Reading an antibody interface with an archaeal L7Ae-family protein

The starting design is an antibody Fv, made of a VH and a VL chain, set against an archaeal ribosomal protein L7Ae/L30e/S12e/Gadd45 domain-containing protein. All structures and binding outcomes here are computed predictions, and none comes from an experiment.

Target sequence: MTLKDLVEAKKANKISYGINVVLKLAKKKKLGKNSRVFVCRDTREETLKELETAGVEFEVLKNKKDISRELELDFDSEVFLIN

Starting design: VH: QVQLVESGGGLVKPGGSLRLSCAASGFTFNILRMSWVRQAPGKGLEWVGRILLGDDGDTTDYAAPVKGRFTFSRDDSKNTLYLQMSSLKTEDTALYYCTTSQFSPSRGGGRKGYWGQGTLVTVSS VL: DIQMTQSPSSLSASVGDRVTITCRASQSVKKYLNWYQQKPGKAPKFLIYAASNLAGGVPSRFRGSGSGTDFTLTISSLQPEDFATYYCQQWYSSVYTFGQGTKVEIK

Predicted complex (target, then binder):
Amino acid sequence: MTLKDLVEAKKANKISYGINVVLKLAKKKKLGKNSRVFVCRDTREETLKELETAGVEFEVLKNKKDISRELELDFDSEVFLIN
Amino acid sequence: QVQLVESGGGLVKPGGSLRLSCAASGFTFNILRMSWVRQAPGKGLEWVGRILLGDDGDTTDYAAPVKGRFTFSRDDSKNTLYLQMSSLKTEDTALYYCTTSQFSPSRGGGRKGYWGQGTLVTVSS
Amino acid sequence: DIQMTQSPSSLSASVGDRVTITCRASQSVKKYLNWYQQKPGKAPKFLIYAASNLAGGVPSRFRGSGSGTDFTLTISSLQPEDFATYYCQQWYSSVYTFGQGTKVEIK
């Protein structure tokens, strides 16, 4: 279910990657109600702490390599955003 | 919502061992961090240790008074976190809680930490 | 380990009073600080997350503030159900130290 939504967003070219885009939007209060933030289960603790202190709610995915494979990415990302 | 239930407490002599269980139910797949926290009768809260879930192997850290004597483990098939206690001392007597003790990370899970009701460990001759 | 010192250890106040509890860390914990409420015979309850984020279901009369070493929990208008012991906890280090607690008694 969560992965399905991410796959659909990838096909629609609507995924942003990485913590910096999320934190930038959170600081400017531009994360809307329809924004969804995701982290992988093996996200580093430091990354989780930055999201948590910024008050960002997130959903949890499988580990990075599984998500990279499922989305057919040639890189790993800890954090994903769908607007 | 998440529910945590501790078990395995009881009376044990100094030097003895016990294994505490923390059984989790509900939307548990979003939990990335768990702690054990204890409270001696009439005293404040004392953090015992934490486990970070979901990377290649769990990361564990323990409070100094229990380091080397207490060990976390888990059984994902049962959604259960264990606290193995050995070389128990009278100062380990407490009500033991498991807790997420963190801001809830998921939509629909709410912004609340979850605590069990605790399991009592008494270490006495 | 990072030591957390709460002040005061206990206080008495009337319904409607503004109550302030402080928590001081022995070194900076940035904003990695939680507040908990515990009533007699009950498990602790999560109040404030990451210094200033109100936990779900917690009344808006509770407010957390501070960063670094000095943190404050404020109850803007004390209610009878706020009789409890309050704890701060840092999670900056891998050893999540609690403060010793502040008991709030209703007159």

Residues are numbered sequentially along each chain, without an antibody numbering scheme. The Fv covers a target loop carrying Arg41 and Asp42, a helix presenting Glu45, Leu48, Lys49, Glu52 and Thr53, and a stretch leading from Gly55 into a strand at Glu59 and Val60.

CDR-H1 lies against the target's Arg41 and Val60, while CDR-H3 follows its Glu57 and Phe58. VH Arg33 and Arg50 form salt bridges with target Glu52 and Glu45, respectively, and the VL loops gather around target Lys49 and Thr53. Each trial alters the best design so far, called the incumbent, and is judged against it.

What does VH L53I do? Leu53, in CDR-H2, only grazes target Arg41, and isoleucine moves the branch in its side chain closer to the backbone.

Prediction: The change is tolerated, ranking about level with the incumbent, and is not kept. Ile53 has no stable contact with the target. VH Leu52 leaves target Glu45, while VL Asn53 gains a hydrogen bond to the backbone of target Thr53. Exchanging similar hydrophobic residues at the rim probably matters little.

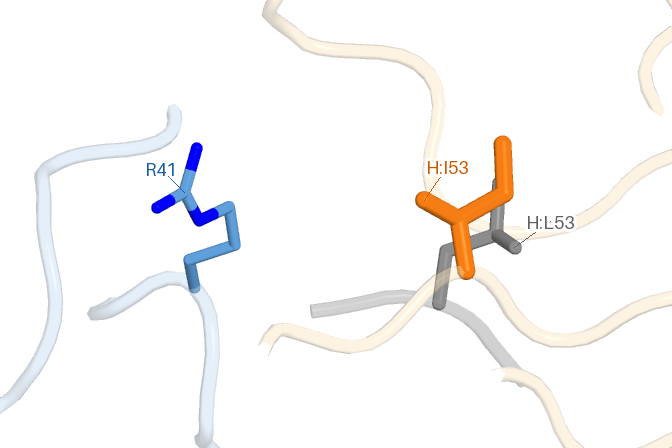
VH L53I beside target Arg41, with the old side chain in gray, the new one in orange and the target residue in blue. Only one of the repeated predictions is pictured each time, with dashes for its possible hydrogen bonds; the text goes by what most predictions agree on, which may be fewer bonds.

How does VH Q102K fare? Gln102, in CDR-H3, sits just within reach of target Glu52, and lysine brings a positive charge near that acid.

Prediction: It scores below the incumbent. Lys102 stays at the fringe of Glu52 without forming a salt bridge, and VH Leu52 loses its packing against target Glu45. The added charge apparently earns nothing from this position.

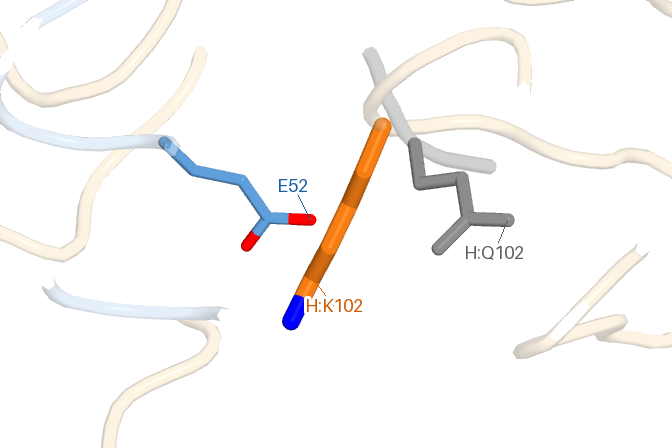
VH Q102K with target Glu52.

Does the extra methylene of VH N30Q matter? Asn30, in CDR-H1, rests against target Val60 and hydrogen-bonds to its backbone.

Prediction: The modelled interface improves, and N30Q joins the incumbent. Gln30 makes the same kinds of contact with Val60, so the contacts alone do not explain the gain. The longer side chain may let the amide reach the strand more comfortably.

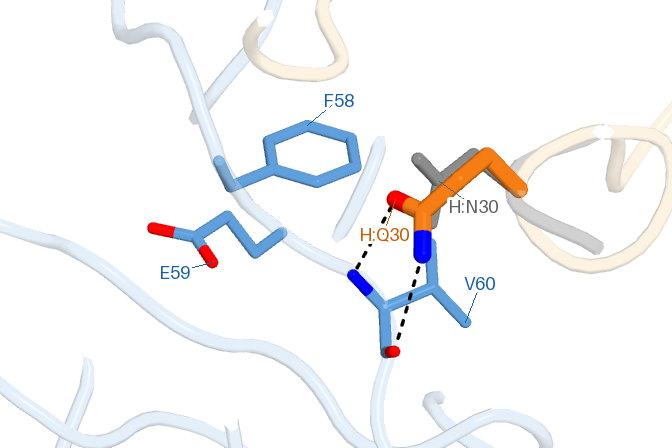
VH N30Q with target Phe58, Glu59 and Val60.

What happens when VH F29Y, VH F103L and VL Y96S arrive together? In the incumbent, VH Phe29 of CDR-H1 lies against target Arg41, Val60 and Leu61, and its backbone hydrogen-bonds to Arg41. VH Phe103 of CDR-H3 now only brushes target Glu52, as VL Tyr96 of CDR-L3 does target Glu45.

Prediction: The combination ranks far lower and is discarded. The Fv cannot be placed on the target with confidence, so there are no new contacts to read. Altering three aromatic residues may disturb the shape of the binding surface, but no single change can be blamed.

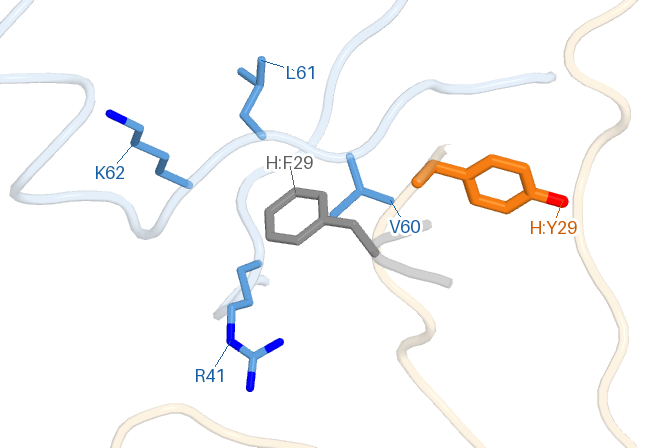
VH F29Y with target Arg41, Val60, Leu61 and Lys62.

What follows from making CDR-H3 more flexible with VH P105G? Pro105 sits against target Phe58, and their backbones share a hydrogen bond.

Prediction: Glycine comes out behind, so proline stays. The backbone bond survives, but the packing against Phe58 goes. VH Ile31 and Asp55 also lose contacts, though VH Arg111 and VL Tyr96 gain some. The proline ring probably supplies both a contact surface and a restraint on the loop.

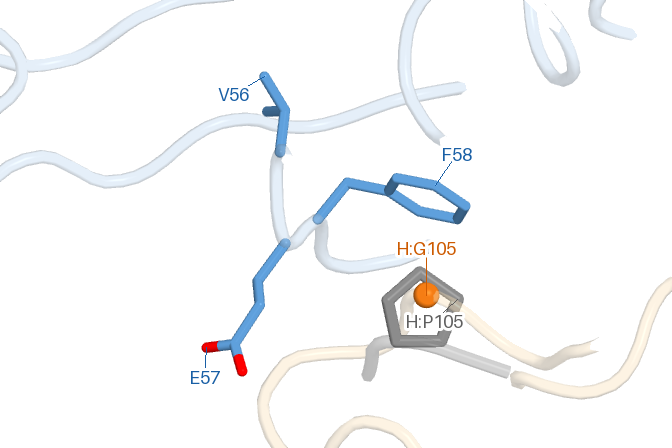
VH P105G with target Val56, Glu57 and Phe58.

How does the interface respond to VH L32A? Leu32, in CDR-H1, nestles among target Arg41, Leu48 and Val60, and alanine shortens it to a methyl group.

Prediction: The change is damaging in the model and is dropped. Ala32 makes no lasting contact, and VH Phe29 comes away from target Arg41 and Val60. New packing by VH Ile31 and Phe103 does not compensate. Leucine's length seems necessary to reach this largely nonpolar patch.

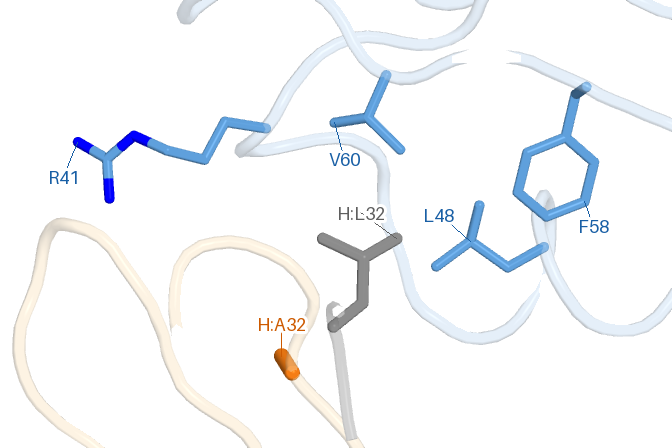
VH L32A with target Arg41, Leu48, Phe58 and Val60.

What about VH P105K? The proline that meets target Phe58 through both ring and backbone becomes a long, positive residue near the target's Glu57 and Glu59.

Prediction: This design ranks lower than the incumbent. The pose shifts, and Lys105 packs against Glu57 and bonds to it through its own backbone, without a salt bridge. The Phe58 contacts vanish, as do those of VH Phe29 with target Arg41 and Val60. As with glycine, losing the rigid ring is a plausible cause.

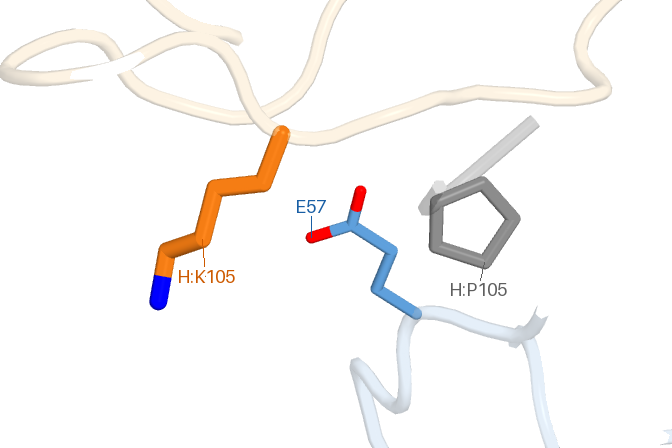
VH P105K with target Glu57, the old binder overlaid on the new pose.

Where does VH L53D land? Leu53 makes only glancing contact with target Arg41, and aspartate offers that arginine an opposite charge.

Prediction: It scores below the incumbent and is set aside. Asp53 does pack against Arg41 and form a salt bridge, but VH Phe29 loses its contacts with target Arg41 and Val60. The new pairing may compete with CDR-H1 for the arginine, which the uncharged isoleucine would have little reason to do.

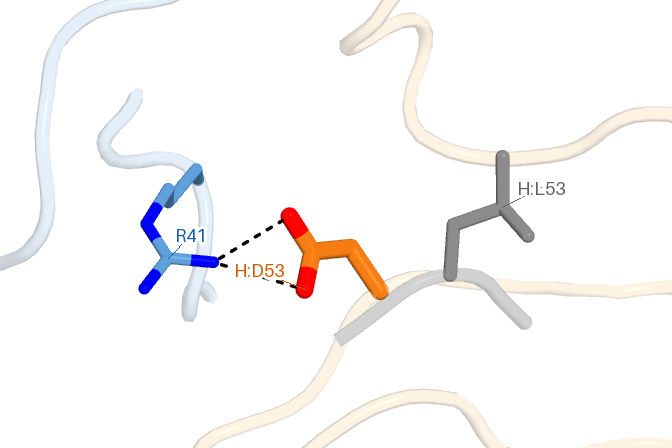
VH L53D with target Arg41.

What is the effect of VH F103H? Phe103 skims target Glu52, and histidine is a smaller, more polar aromatic ring.

Prediction: The two designs rank about the same, and the incumbent stands. His103 settles against Glu52, but the closer contact brings no clear advantage. Either flat ring appears acceptable here.

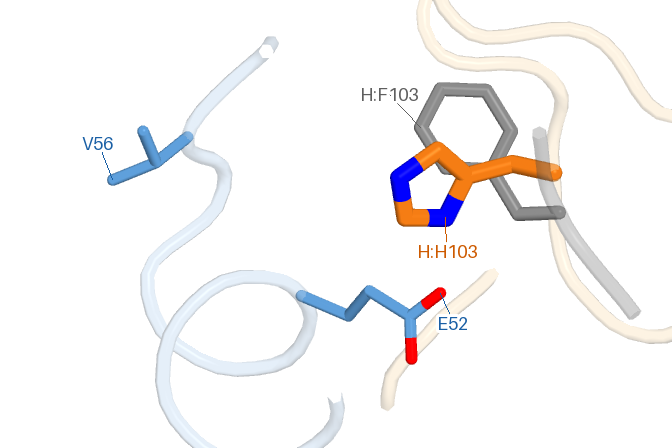
VH F103H with target Glu52 and Val56.

How do VH I31D, VH R107Q and VL W91E fare as a group? The backbone of Ile31, in CDR-H1, hydrogen-bonds to target Arg41, and Arg107, in CDR-H3, leans on target Glu59. Trp91, in CDR-L3, covers target Lys49 and Glu52 and bonds to Lys49 through its backbone.

Prediction: The modelled interface deteriorates, and none of the three is kept. Asp31 and Gln107 have no steady partners. Glu91 retains the backbone bond but puts a negative charge beside target Glu52. The pose shifts, with new salt bridges elsewhere and lost VH Phe29 contacts. Each change makes the Fv more negative against an acid-rich surface, a likely liability, though their effects cannot be separated.

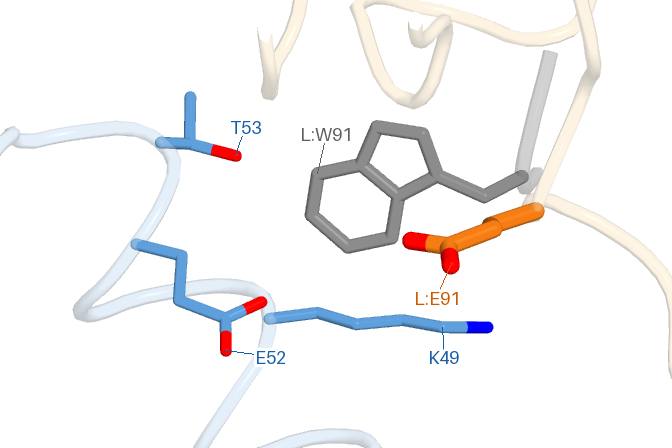
VL W91E with target Lys49, Glu52 and Thr53.

What comes of VH R111L? Arg111, in CDR-H3, lies along target Glu57 and forms a salt bridge with it, whereas leucine is shorter and nonpolar.

Prediction: Leucine comes out behind, and arginine remains. Leu111 touches target Gly55 instead, and VH Phe29 parts from target Arg41 and Val60. Nonpolar contact with a glycine is probably a poor substitute for the charge pair.

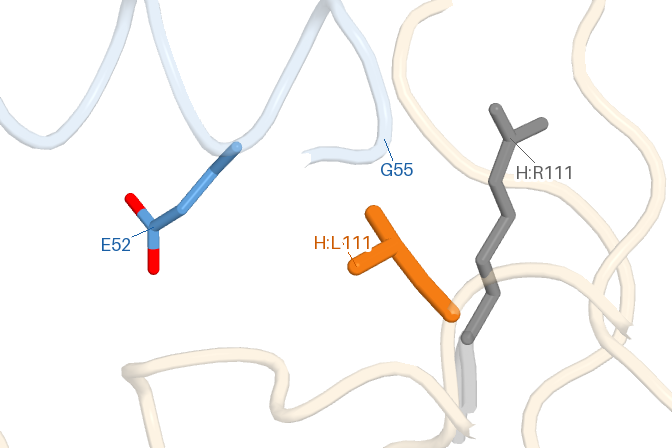
VH R111L with target Glu52 and Gly55, the old binder overlaid on the new pose.

How does VH F103K compare? The ring at the edge of target Glu52 gives way to a flexible, positive side chain.

Prediction: It ranks lower and is not adopted. Lys103 stretches along target Glu57, Phe58 and Glu59. VH Arg111 gains a salt bridge to target Glu52, but VH Phe29 loses its packing. Since histidine is tolerated, this position may prefer a ring to a long charged chain.

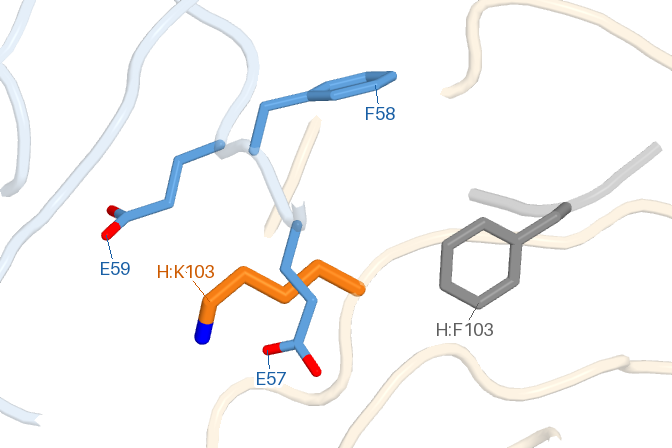
VH F103K with target Glu57, Phe58 and Glu59, the old binder overlaid on the new pose.

What does VH Q30G do to CDR-H1? It removes the side chain that rests on target Val60 and hydrogen-bonds to its backbone.

Prediction: The design scores below the incumbent, which keeps its glutamine. Gly30 hardly reaches Val60. VH Phe29 loses contact with target Leu61, and VH Ile31 loses its backbone bond to target Arg41. The order of glutamine, then asparagine, then glycine in length matches what is seen so far as glutamine outranks both, suggesting that reach toward the strand helps.

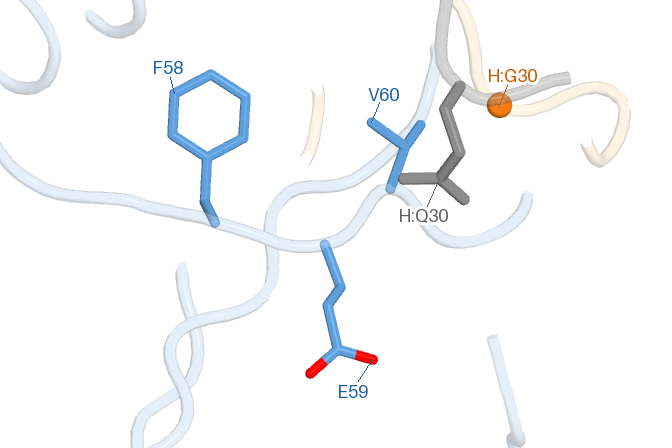
VH Q30G with target Phe58, Glu59 and Val60.

What happens with VH L52R? Leu52, in CDR-H2, presses against target Glu45, and arginine adds length and positive charge.

Prediction: The change is advantageous in the model and is carried forward alongside N30Q. Arg52 forms a salt bridge with Glu45 and hydrogen-bonds to the backbone of target Arg41 and Thr43. VH Leu53 and Asp55 gain contacts with Arg41, while VH Arg50 gives up its own bridge to Glu45. Because one bridge replaces another, the benefit may lie in the added bonds to the target's loop.

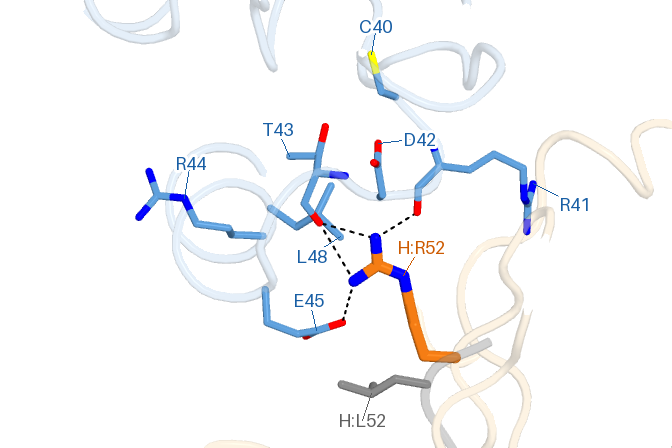
VH L52R with target Cys40, Arg41, Asp42, Thr43, Arg44, Glu45 and Leu48.

What difference does VH G54M make? Gly54, in CDR-H2, scarcely meets target Arg41, and methionine adds a flexible, nonpolar side chain.

Prediction: The result is about even, so the incumbent is unchanged. Met54 lies against target Asp42. CDR-H3 gains contacts with target Glu52 and Glu57, while VH Asp55 and Arg111 lose some of theirs. These gains and losses may simply cancel.

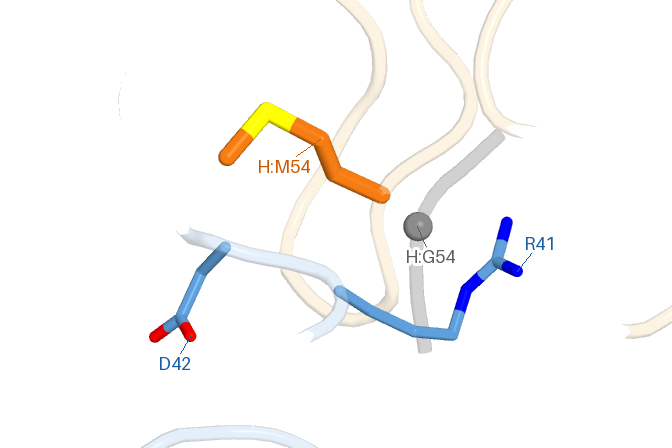
VH G54M with target Arg41 and Asp42.

What if VH G54M comes with VH D56V and VL Y32A? In CDR-H2, Gly54 and Asp56 are only marginally in touch with target Arg41 and Asn63, respectively. Tyr32, in CDR-L1, packs against target Lys49 and Thr53.

Prediction: The trio comes out ahead and enters the incumbent. The pose shifts, placing Val56 against target Asp42, while Met54 only grazes Arg41 and Ala32 only grazes Thr53. VH Arg50 regains its bridge to target Glu45 and VH Ile31 meets target Val60, although VH Phe29 loses target Arg41 and Leu61. G54M alone is neutral, so the gain presumably needs at least one of the other changes. Less bulk in CDR-L1 and less negative charge in CDR-H2 may let the Fv reseat, but neither is tested alone.

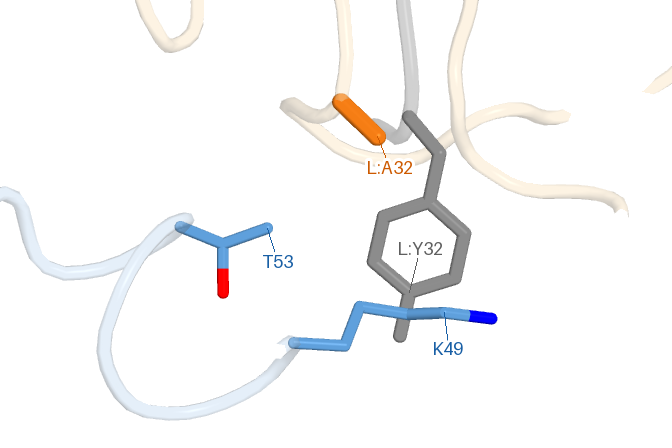
VL Y32A with target Lys49 and Thr53.

This incumbent is the best design overall and ranks far above the start in the prediction. It carries VH N30Q, L52R, G54M and D56V, together with VL Y32A.

Final design: VH: QVQLVESGGGLVKPGGSLRLSCAASGFTFQILRMSWVRQAPGKGLEWVGRIRLMDVGDTTDYAAPVKGRFTFSRDDSKNTLYLQMSSLKTEDTALYYCTTSQFSPSRGGGRKGYWGQGTLVTVSS VL: DIQMTQSPSSLSASVGDRVTITCRASQSVKKALNWYQQKPGKAPKFLIYAASNLAGGVPSRFRGSGSGTDFTLTISSLQPEDFATYYCQQWYSSVYTFGQGTKVEIK

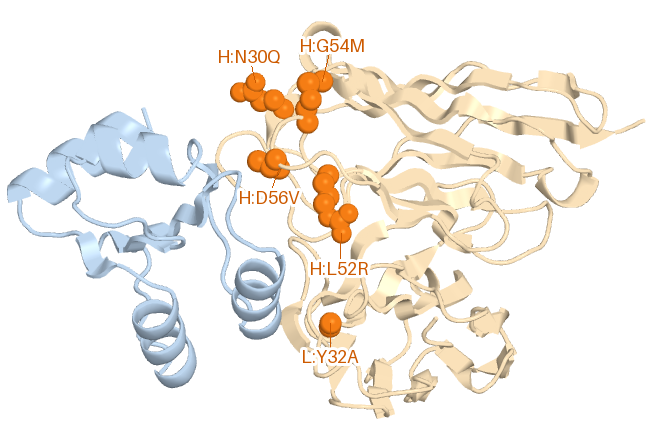
The whole final complex, with the target in pale blue, the binder in pale orange and the side chains that differ from the start as orange spheres.

What, then, does this target want from a binder? The predictions favor well-placed positive charge facing its acidic helix. In the confidently modelled final interface, VH Arg33, Arg50 and Arg52 converge on target Glu45, while VH Lys112 and Gln102 engage target Glu52. Aromatic residues cover the same helix: VH Phe103 spans it from Glu45 to Glu52, VL Trp91 lies over Glu52 and Thr53, and VL Tyr92 meets Lys49.

Beside the helix, the predictions favor proline at VH position 105, against target Phe58 and Val60, and glutamine at VH position 30, whose backbone ends up bonded to target Arg41. VH Leu53, Asp55 and Val56 complete the cover of the target's Arg41 and Asp42. VH Leu32 and Arg111 outrank their tested replacements, although neither is a main contact in the final pose.

The predictions argue against trimming VH positions 30 or 32, replacing the proline, or adding negative charge broadly. They also discourage relying on a nearby opposite charge, since lysine at VH 102, 103 or 105 and aspartate at VH 53 all rank lower. Many lower-ranked designs lose VH Phe29 contacts, but so does the best one, so each contact is best weighed against what happens across the rest of the interface.